A walk through the design of a minibinder against GrlR

The starting design is an 81-residue minibinder modelled against GrlR from Propionispora, a negative regulator of type III secretion. None of the binders here has been made or assayed, so every structure and outcome is computed.

The target sequence is: MSKSIWSFQFRTKNLSFGAGTAVLDGDQLIGGDASFYHVGKLSFENDAITGSVCVNKHGTGPSFFGAIHSYTLSLTGHRKEDQMTLSGYMVENPLLKITMELTKILDLE

The starting binder is: NDDDEDDLNKMTQDYLFELKDKDGQIIYVLLRVTVPSKGLTENEAGLKALFKAFDIIEKIAKKLGIDDDDIELLPADYLNQ

The two are predicted to dock like this:
């Protein structure tokens, strides 16, 4: 069971709206930034990734999405070496497209 | 069974969208959306408001011939500096 630390960035098409660090522990992705934390599960099939990531507010600032402080992302993507690029949508509003990009910082063993 | 008495049980949210037309011009659309919130958590009402906002902006974009890929949600106070 491997553990690693990753930097992440959430984006809409042209705007980054969240960035921080996450731990990938086997299939579990846990991370956050100053305003939100996330807990997700990634499934790997070779280089292909599918995932579900729940995002929850812990900070006091306004949410980028208005009054929403909890939502779920459905993501798919690929990994290549030390990078994972995931794209998908907010389950509660599928027209809202979201990308999550992660770069490995460190393997923890 | 008095579901419509609740002017005090509404949620109003502002959403700012950036639309880019085929000529490259940027159009900003500020939507103020009100949804019923009786019996809903704040998060449920917020999601309902966001869904209504996207439904409205998608229809506006379609009438203007603007592709969904040229619609972007911005922070509501983006233009206030």
């Amino acid at each position: 069971m491997s553990k690693s630390i990753w930097s992440f960035q959430f984006r809409t098409k042209n705007l980054s709206f969240g960035a921080g660090t996450a731990v990938l522990d086997g299939d579990q992705l846990i991370g956050g930034d100053a305003s939100f934390y996330h807990v997700g599960k990634l499934s790997f099939e070779n280089d292909a990734i599918t995932g579900s990531v729940c995002v929850n507010k812990h900070g006091t600032g306004p949410s980028f999405f208005g009054a929403i402080h909890s939502y779920t992302l459905s993501l798919t993507g690929h990994r290549k070496e030390d990078q994972m690029t995931l794209s998908g949508y907010m389950v509660e509003n599928p027209l809202l497209k979201i990308t999550m990009e992660l770069t490995k910082i460190l393997d923890l063993e | 069974n008095d579901d419509d008495e609740d002017d005090l049980n509404k949620m109003t949210q502002d959403y700012l969208f950036e639309l880019k037309d085929k000529d490259g011009q940027i159009i900003y659309v500020l939507l103020r959306v009100t949804v019923p919130s009786k019996g809903l958590t704040e998060n449920e009402a917020g999601l309902k408001a966001l869904f209504k906002a996207f439904d409205i902006i998608e229809k506006i974009a379609k009438k203007l011939g603007i592709d969904d890929d040229d619609i972007e949600l911005l922070p509501a106070d983006y233009l206030n500096q």

The binder rests mostly on target loops. On its second helix, N43 hydrogen-bonds to the backbone of target H69 and S70, while L47, L50, F54 and E58 lie along target I68, M90, E92, N93, L95 and L96. From its first strand, M11 and Q13 meet target A67. Binder D69, D70 and E72 make polar contacts with target residues 12 to 15, and binder L73 and P75 lie against target L15, F64 and F65.

Trial 1 makes N43→S/G46→F/F51→Y, and the model says this weakens the interface. The variant has no reliable placement on the target. Serine may be too short to reach the target backbone as N43 does, and phenylalanine may crowd target A67 and I68, which G46 only grazes. The starting design stays.

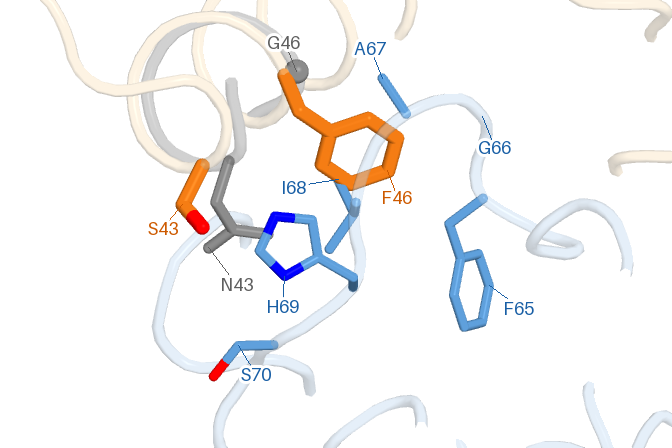
N43→S/G46→F overlaid on the earlier pose near target A67 to S70, with old side chains gray, new ones orange and target residues blue. Dashes in these pictures mark polar contacts in a single prediction; some don't hold up in repeat predictions, and the text doesn't count them.

Trial 2 makes Q13→W/N43→T/F51→Y/L73→W, which together appear to disfavor predicted binding. Again the model cannot settle on a complex. The amides that bond to the backbone of target A67, H69 and S70 are gone, and a large indole replaces the leucine against target F64 and F65. Either lost bonds or added bulk could be responsible.

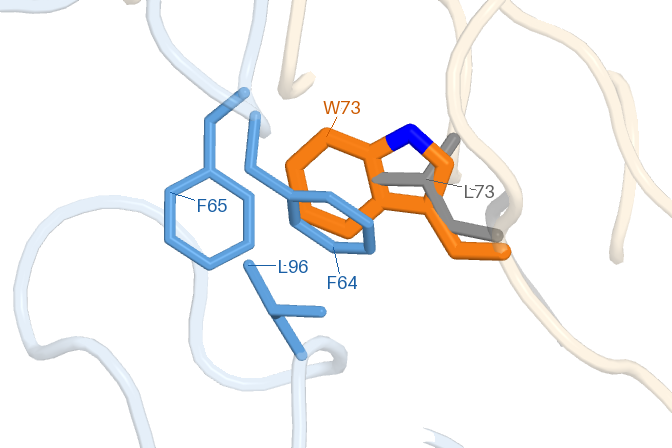
L73→W overlaid on the earlier pose beside target F64, F65 and L96.

In trial 3, L74→I is a predicted gain for binding. Leucine only brushes target L15 and F64, whereas isoleucine packs against L15. Binder E72 also gains contacts with target T12 and K13, although binder L73 loses F64. Beta-branched residues suit strands, so isoleucine may steady the third strand against the target. This becomes the best design so far.

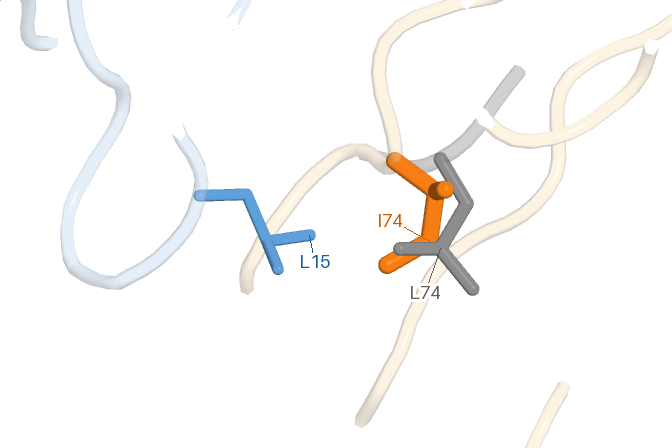
L74→I beside target L15.

Trial 4 makes Q13→E, which per the model probably leaves affinity about unchanged. Glutamate still lies against target G66 and A67 but loses the hydrogen bond to the A67 backbone, and binder L50 loses target I68. That bond seems dispensable. The mutation is not kept.

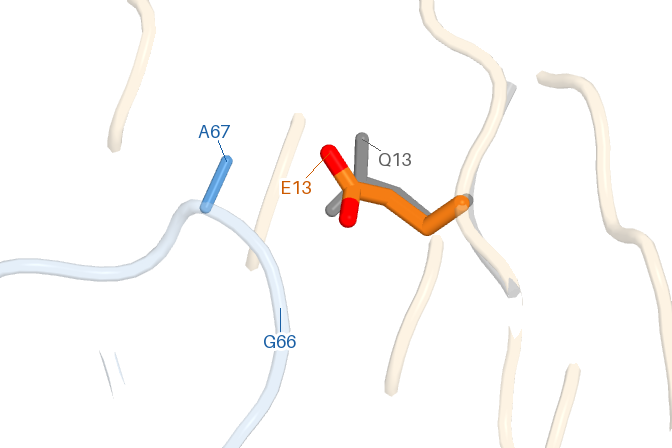
Q13→E beside target G66 and A67.

Trial 5 makes Q13→Y/G46→W/P75→E, and the model says this greatly weakens the interface. No dependable pose remains. In the best design so far, P75 nestles among target T12, L15, F17, F64 and F65, a mostly nonpolar patch where a carboxylate should be costly. The two added rings may also crowd target A67.

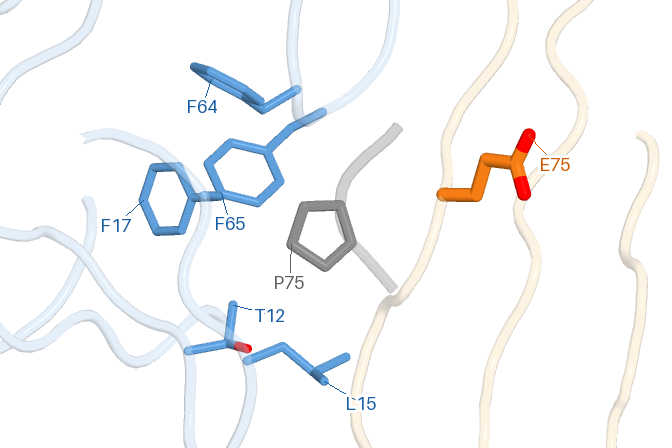
P75→E overlaid on the earlier pose among target T12, L15, F17, F64 and F65.

Trial 6 makes A76→L, which on its own appears to disfavor predicted binding. Alanine packs against target F64 and shares a backbone hydrogen bond with it, but leucine holds no lasting contact. Binder D77 gains target P62, while binder E72 and I74 stop packing on target L15 and binder P75 loses target F17. A small side chain probably lets the two backbones approach.

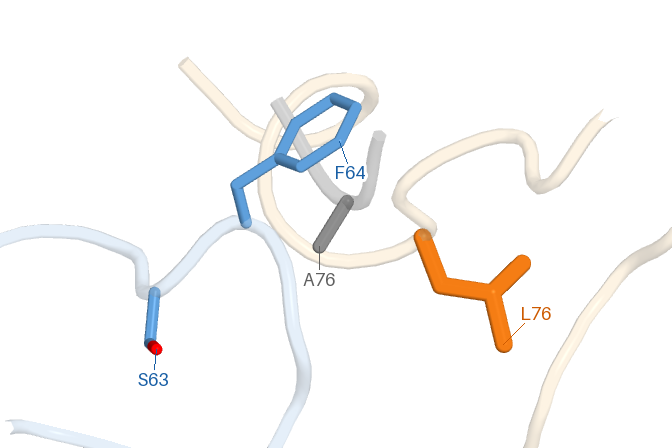
A76→L beside target S63 and F64.

In trial 7, N43→S/L50→D/L73→F is a large predicted loss for binding. The model finds no convincing complex. L50 normally sits against target I68, M90 and N93, and aspartate would put a charge on that largely greasy surface. Losing the N43 amide and enlarging the residue against target F65 may add to the cost.

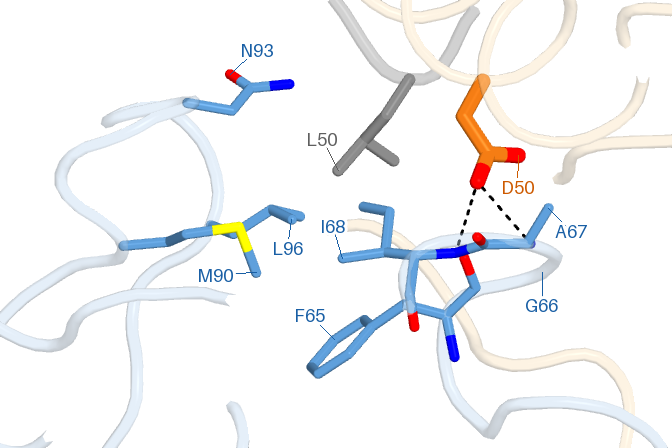
L50→D near target F65, I68, M90, N93 and L96.

Trial 8 makes M11→L/L50→Y, which per the model probably lowers affinity sharply. The binder's placement becomes uncertain. Leucine is a conservative replacement beside target A67, so the likelier cause is the tyrosine ring, which must fit where L50 meets target I68 and M90.

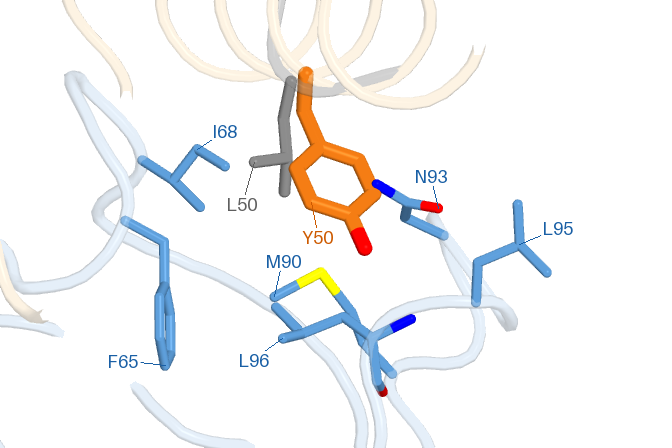
L50→Y overlaid on the earlier pose near target I68, M90, N93 and L96.

Trial 9 makes Q13→W/N43→L/G46→V/E72→G, and the model says this severely weakens the interface. There is no trustworthy pose to inspect. Glycine removes the E72 side chain and its hydrogen bonds along target T12 to L15, and leucine cannot replace the polar bonds of N43. Both polar anchors change at once, so their costs cannot be separated.

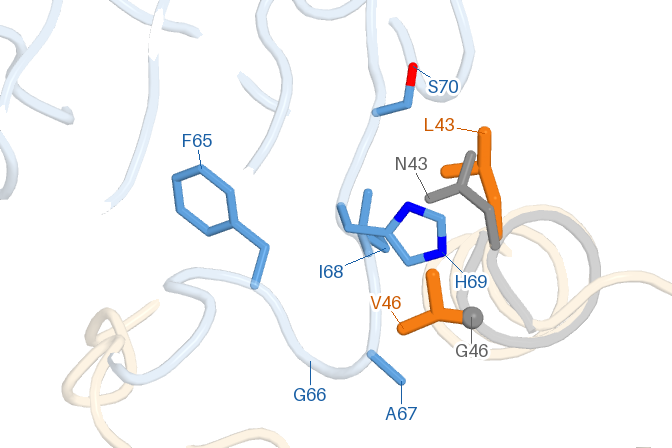
N43→L/G46→V overlaid on the earlier pose beside target F65 to S70.

Trial 10 makes M11→L/Q13→E/F51→N/E58→L, which together appear to favor predicted binding. Where F51 hardly reaches target N93, asparagine packs against it and forms a hydrogen bond. L11 keeps target A67, E13 retains only target G66, and L58 offers a nonpolar partner to target L95. The new bond is a plausible contributor, though it is not isolated. All four mutations carry forward.

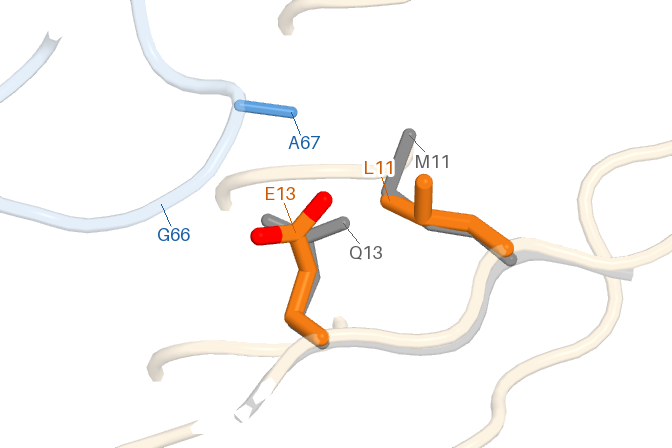
Q13→E/M11→L beside target G66 and A67.

In trial 11, L47→I/L50→Y/P75→A is a predicted loss for binding. I47 keeps target I68 and E92, but Y50 trades target M90 for L96, and alanine gives up the proline's contacts with target T12, L15, F17 and F64. Binder F54 and L58 also lose contacts along target N93 to L96, suggesting that the tyrosine displaces the helix. The trial 10 design stays.

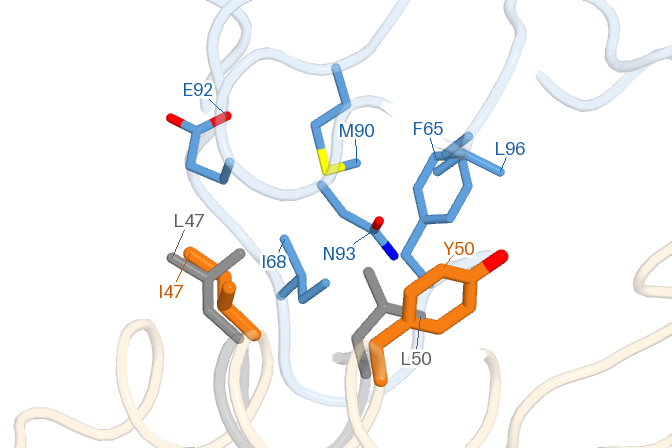
L50→Y/L47→I near target I68, M90, E92, N93 and L96.

Trial 12 makes D23→K/L50→Y, which per the model probably lowers affinity a great deal. The variant cannot be placed with confidence. Binder D23 sits in a loop with no lasting target contact, so suspicion again falls on the tyrosine beside target I68 and M90.

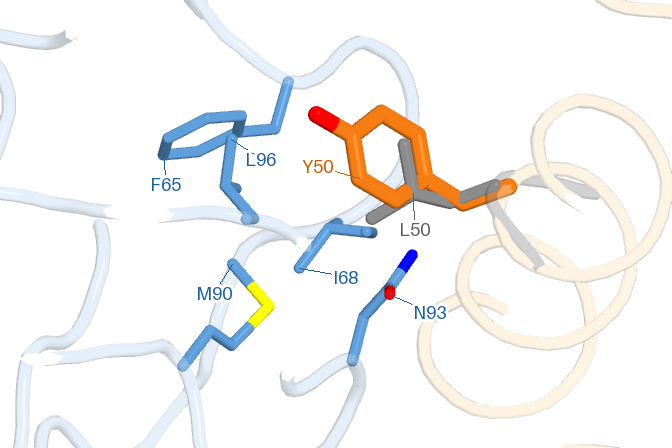
L50→Y near target F65, I68, M90, N93 and L96.

Trial 13 makes E18→I/L30→K/L47→I, and the model says this strengthens the interface. I47 touches target I68 and E92 just as leucine does, I18 comes within grazing distance of target L15, and position 30 stays off the interface. The contacts do not explain the gain. This is now the best design so far.

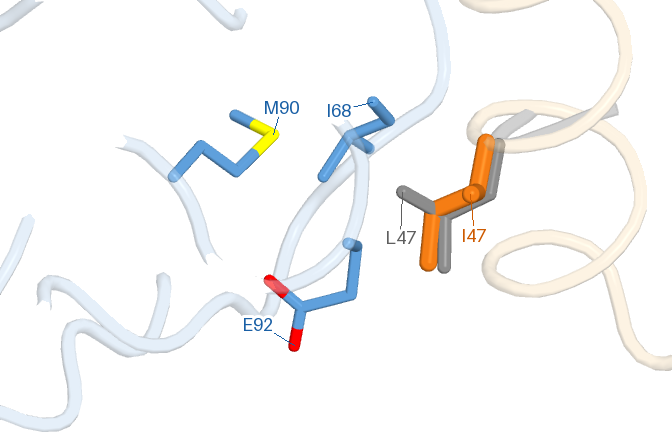
L47→I beside target I68, M90 and E92.

Trial 14 makes L11→E/I18→V/L58→E, which together appear to disfavor predicted binding. E11 scarcely reaches target A67, V18 loses its light touch on target L15, and E58 still lies against target L95. Binder E72 and A76 also lose hydrogen bonds to the backbone of target L15 and F64. Charges may suit the nonpolar A67 and L95 less well than leucines do.

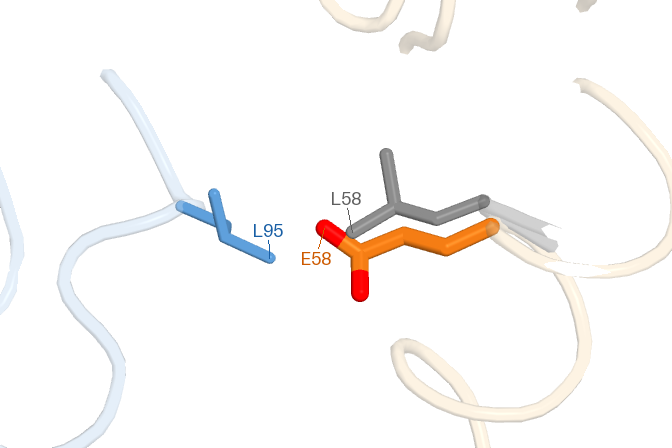
L58→E beside target L95.

In trial 15, L50→F/L58→A/D69→N/D70→S is a large predicted loss for binding. F50 exchanges target M90 and N93 for F65 and L96, and A58 no longer reaches target L95. Binder N69 still hydrogen-bonds to target K13, but serine abandons the salt bridge that D70 makes with that lysine, and binder E72 loses target T12. The damage seems spread over the helix and the acidic loop.

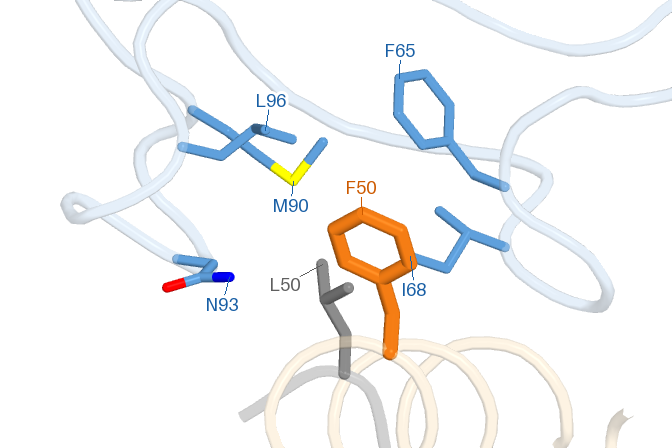
L50→F near target F65, I68, M90, N93 and L96.

Trial 16 makes I18→W/N51→H/N80→Y, which per the model probably has little effect on affinity. H51 still packs on target N93 but moves its hydrogen bond to the backbone of target E92. W18 reaches target N14 and Y80 reaches target P62, while binder L58 loses target L95 and binder E72 loses its bond to target K13. Gains and losses may cancel, and the mutations are not kept.

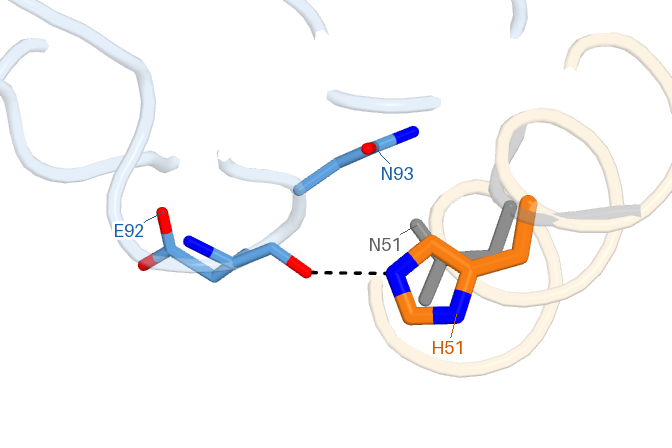
N51→H beside target E92 and N93.

Trial 17 makes L50→R, and the model says this greatly weakens the interface. Arginine keeps target I68 and N93 but swaps M90 for F65. Binder L73 loses target F65, binder P75 loses target F17, and binder A76 loses its backbone bond to target F64. This lone mutation supports what the aspartate, tyrosine and phenylalanine variants suggest, that the site prefers a nonpolar side chain of leucine's size and shape.

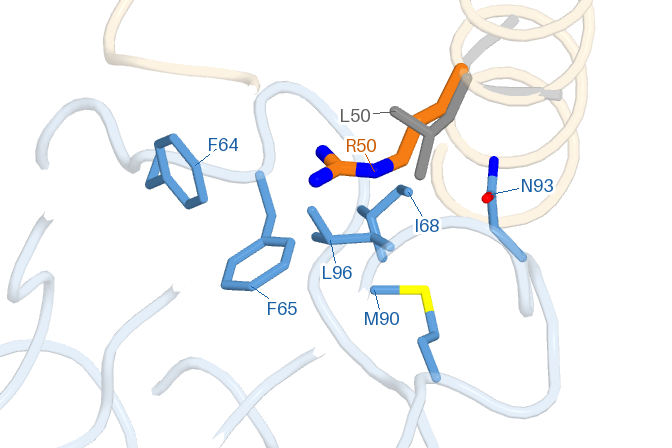
L50→R near target F64, F65, I68, M90, N93 and L96.

Trial 18 makes D23→K/L58→V, which together appear to favor predicted binding. K23 stays away from the target, and valine touches target L95 more lightly than leucine does. Binder P75 gains target F65, while binder Y78 loses a hydrogen bond to the backbone of target S16. These shifts offer no clear explanation. Both mutations are kept.

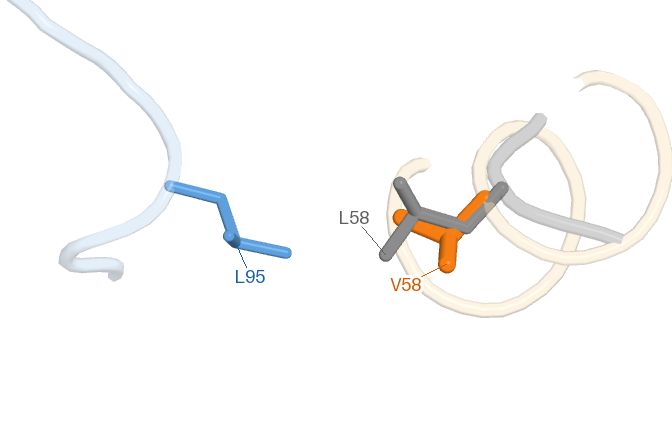
L58→V beside target L95.

The trial 18 design is the best overall, with a confidently modelled interface and far better predicted binding than the start. It carries M11→L/Q13→E/E18→I/D23→K/L30→K/L47→I/F51→N/E58→V/L74→I, and here E13 does bond to the backbone of target A67.

Its sequence is: NDDDEDDLNKLTEDYLFILKDKKGQIIYVKLRVTVPSKGLTENEAGIKALNKAFDIIVKIAKKLGIDDDDIELIPADYLNQ

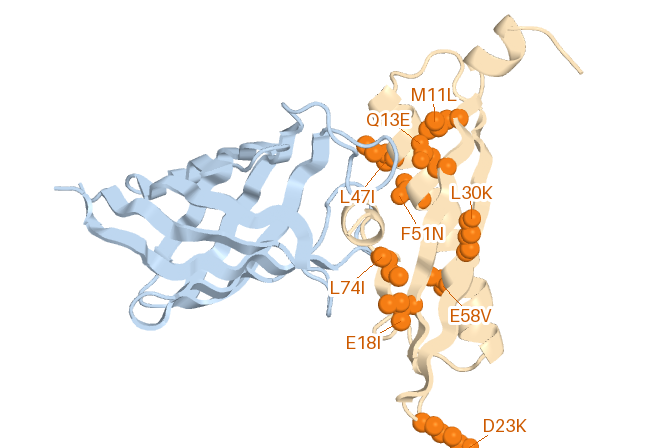
The final complex, with the target pale blue, the binder pale orange and side chains that differ from the start as orange spheres.

Against this target, the predictions favor a mostly nonpolar helix face, with leucine at binder position 50 against target I68 and M90, isoleucine or leucine at 47, and F54 over target L95 and L96. Beside it, they favor binder I74 against target L15, P75 in the patch around target F17, F64 and F65, and a small residue at 76 that allows the backbone bond to F64.

The favored designs also keep their polar anchors, though these are changed only alongside other mutations. Binder N43 bonds to the backbone of target H69 and S70, binder D70 and E72 engage target T12 to L15, and a polar residue at 51 meets target N93. Position 13 accepts glutamine or glutamate. The predictions argue against charges or aromatic rings at 50 and leucine at 76 and, less directly, against filling the space at G46 or replacing P75.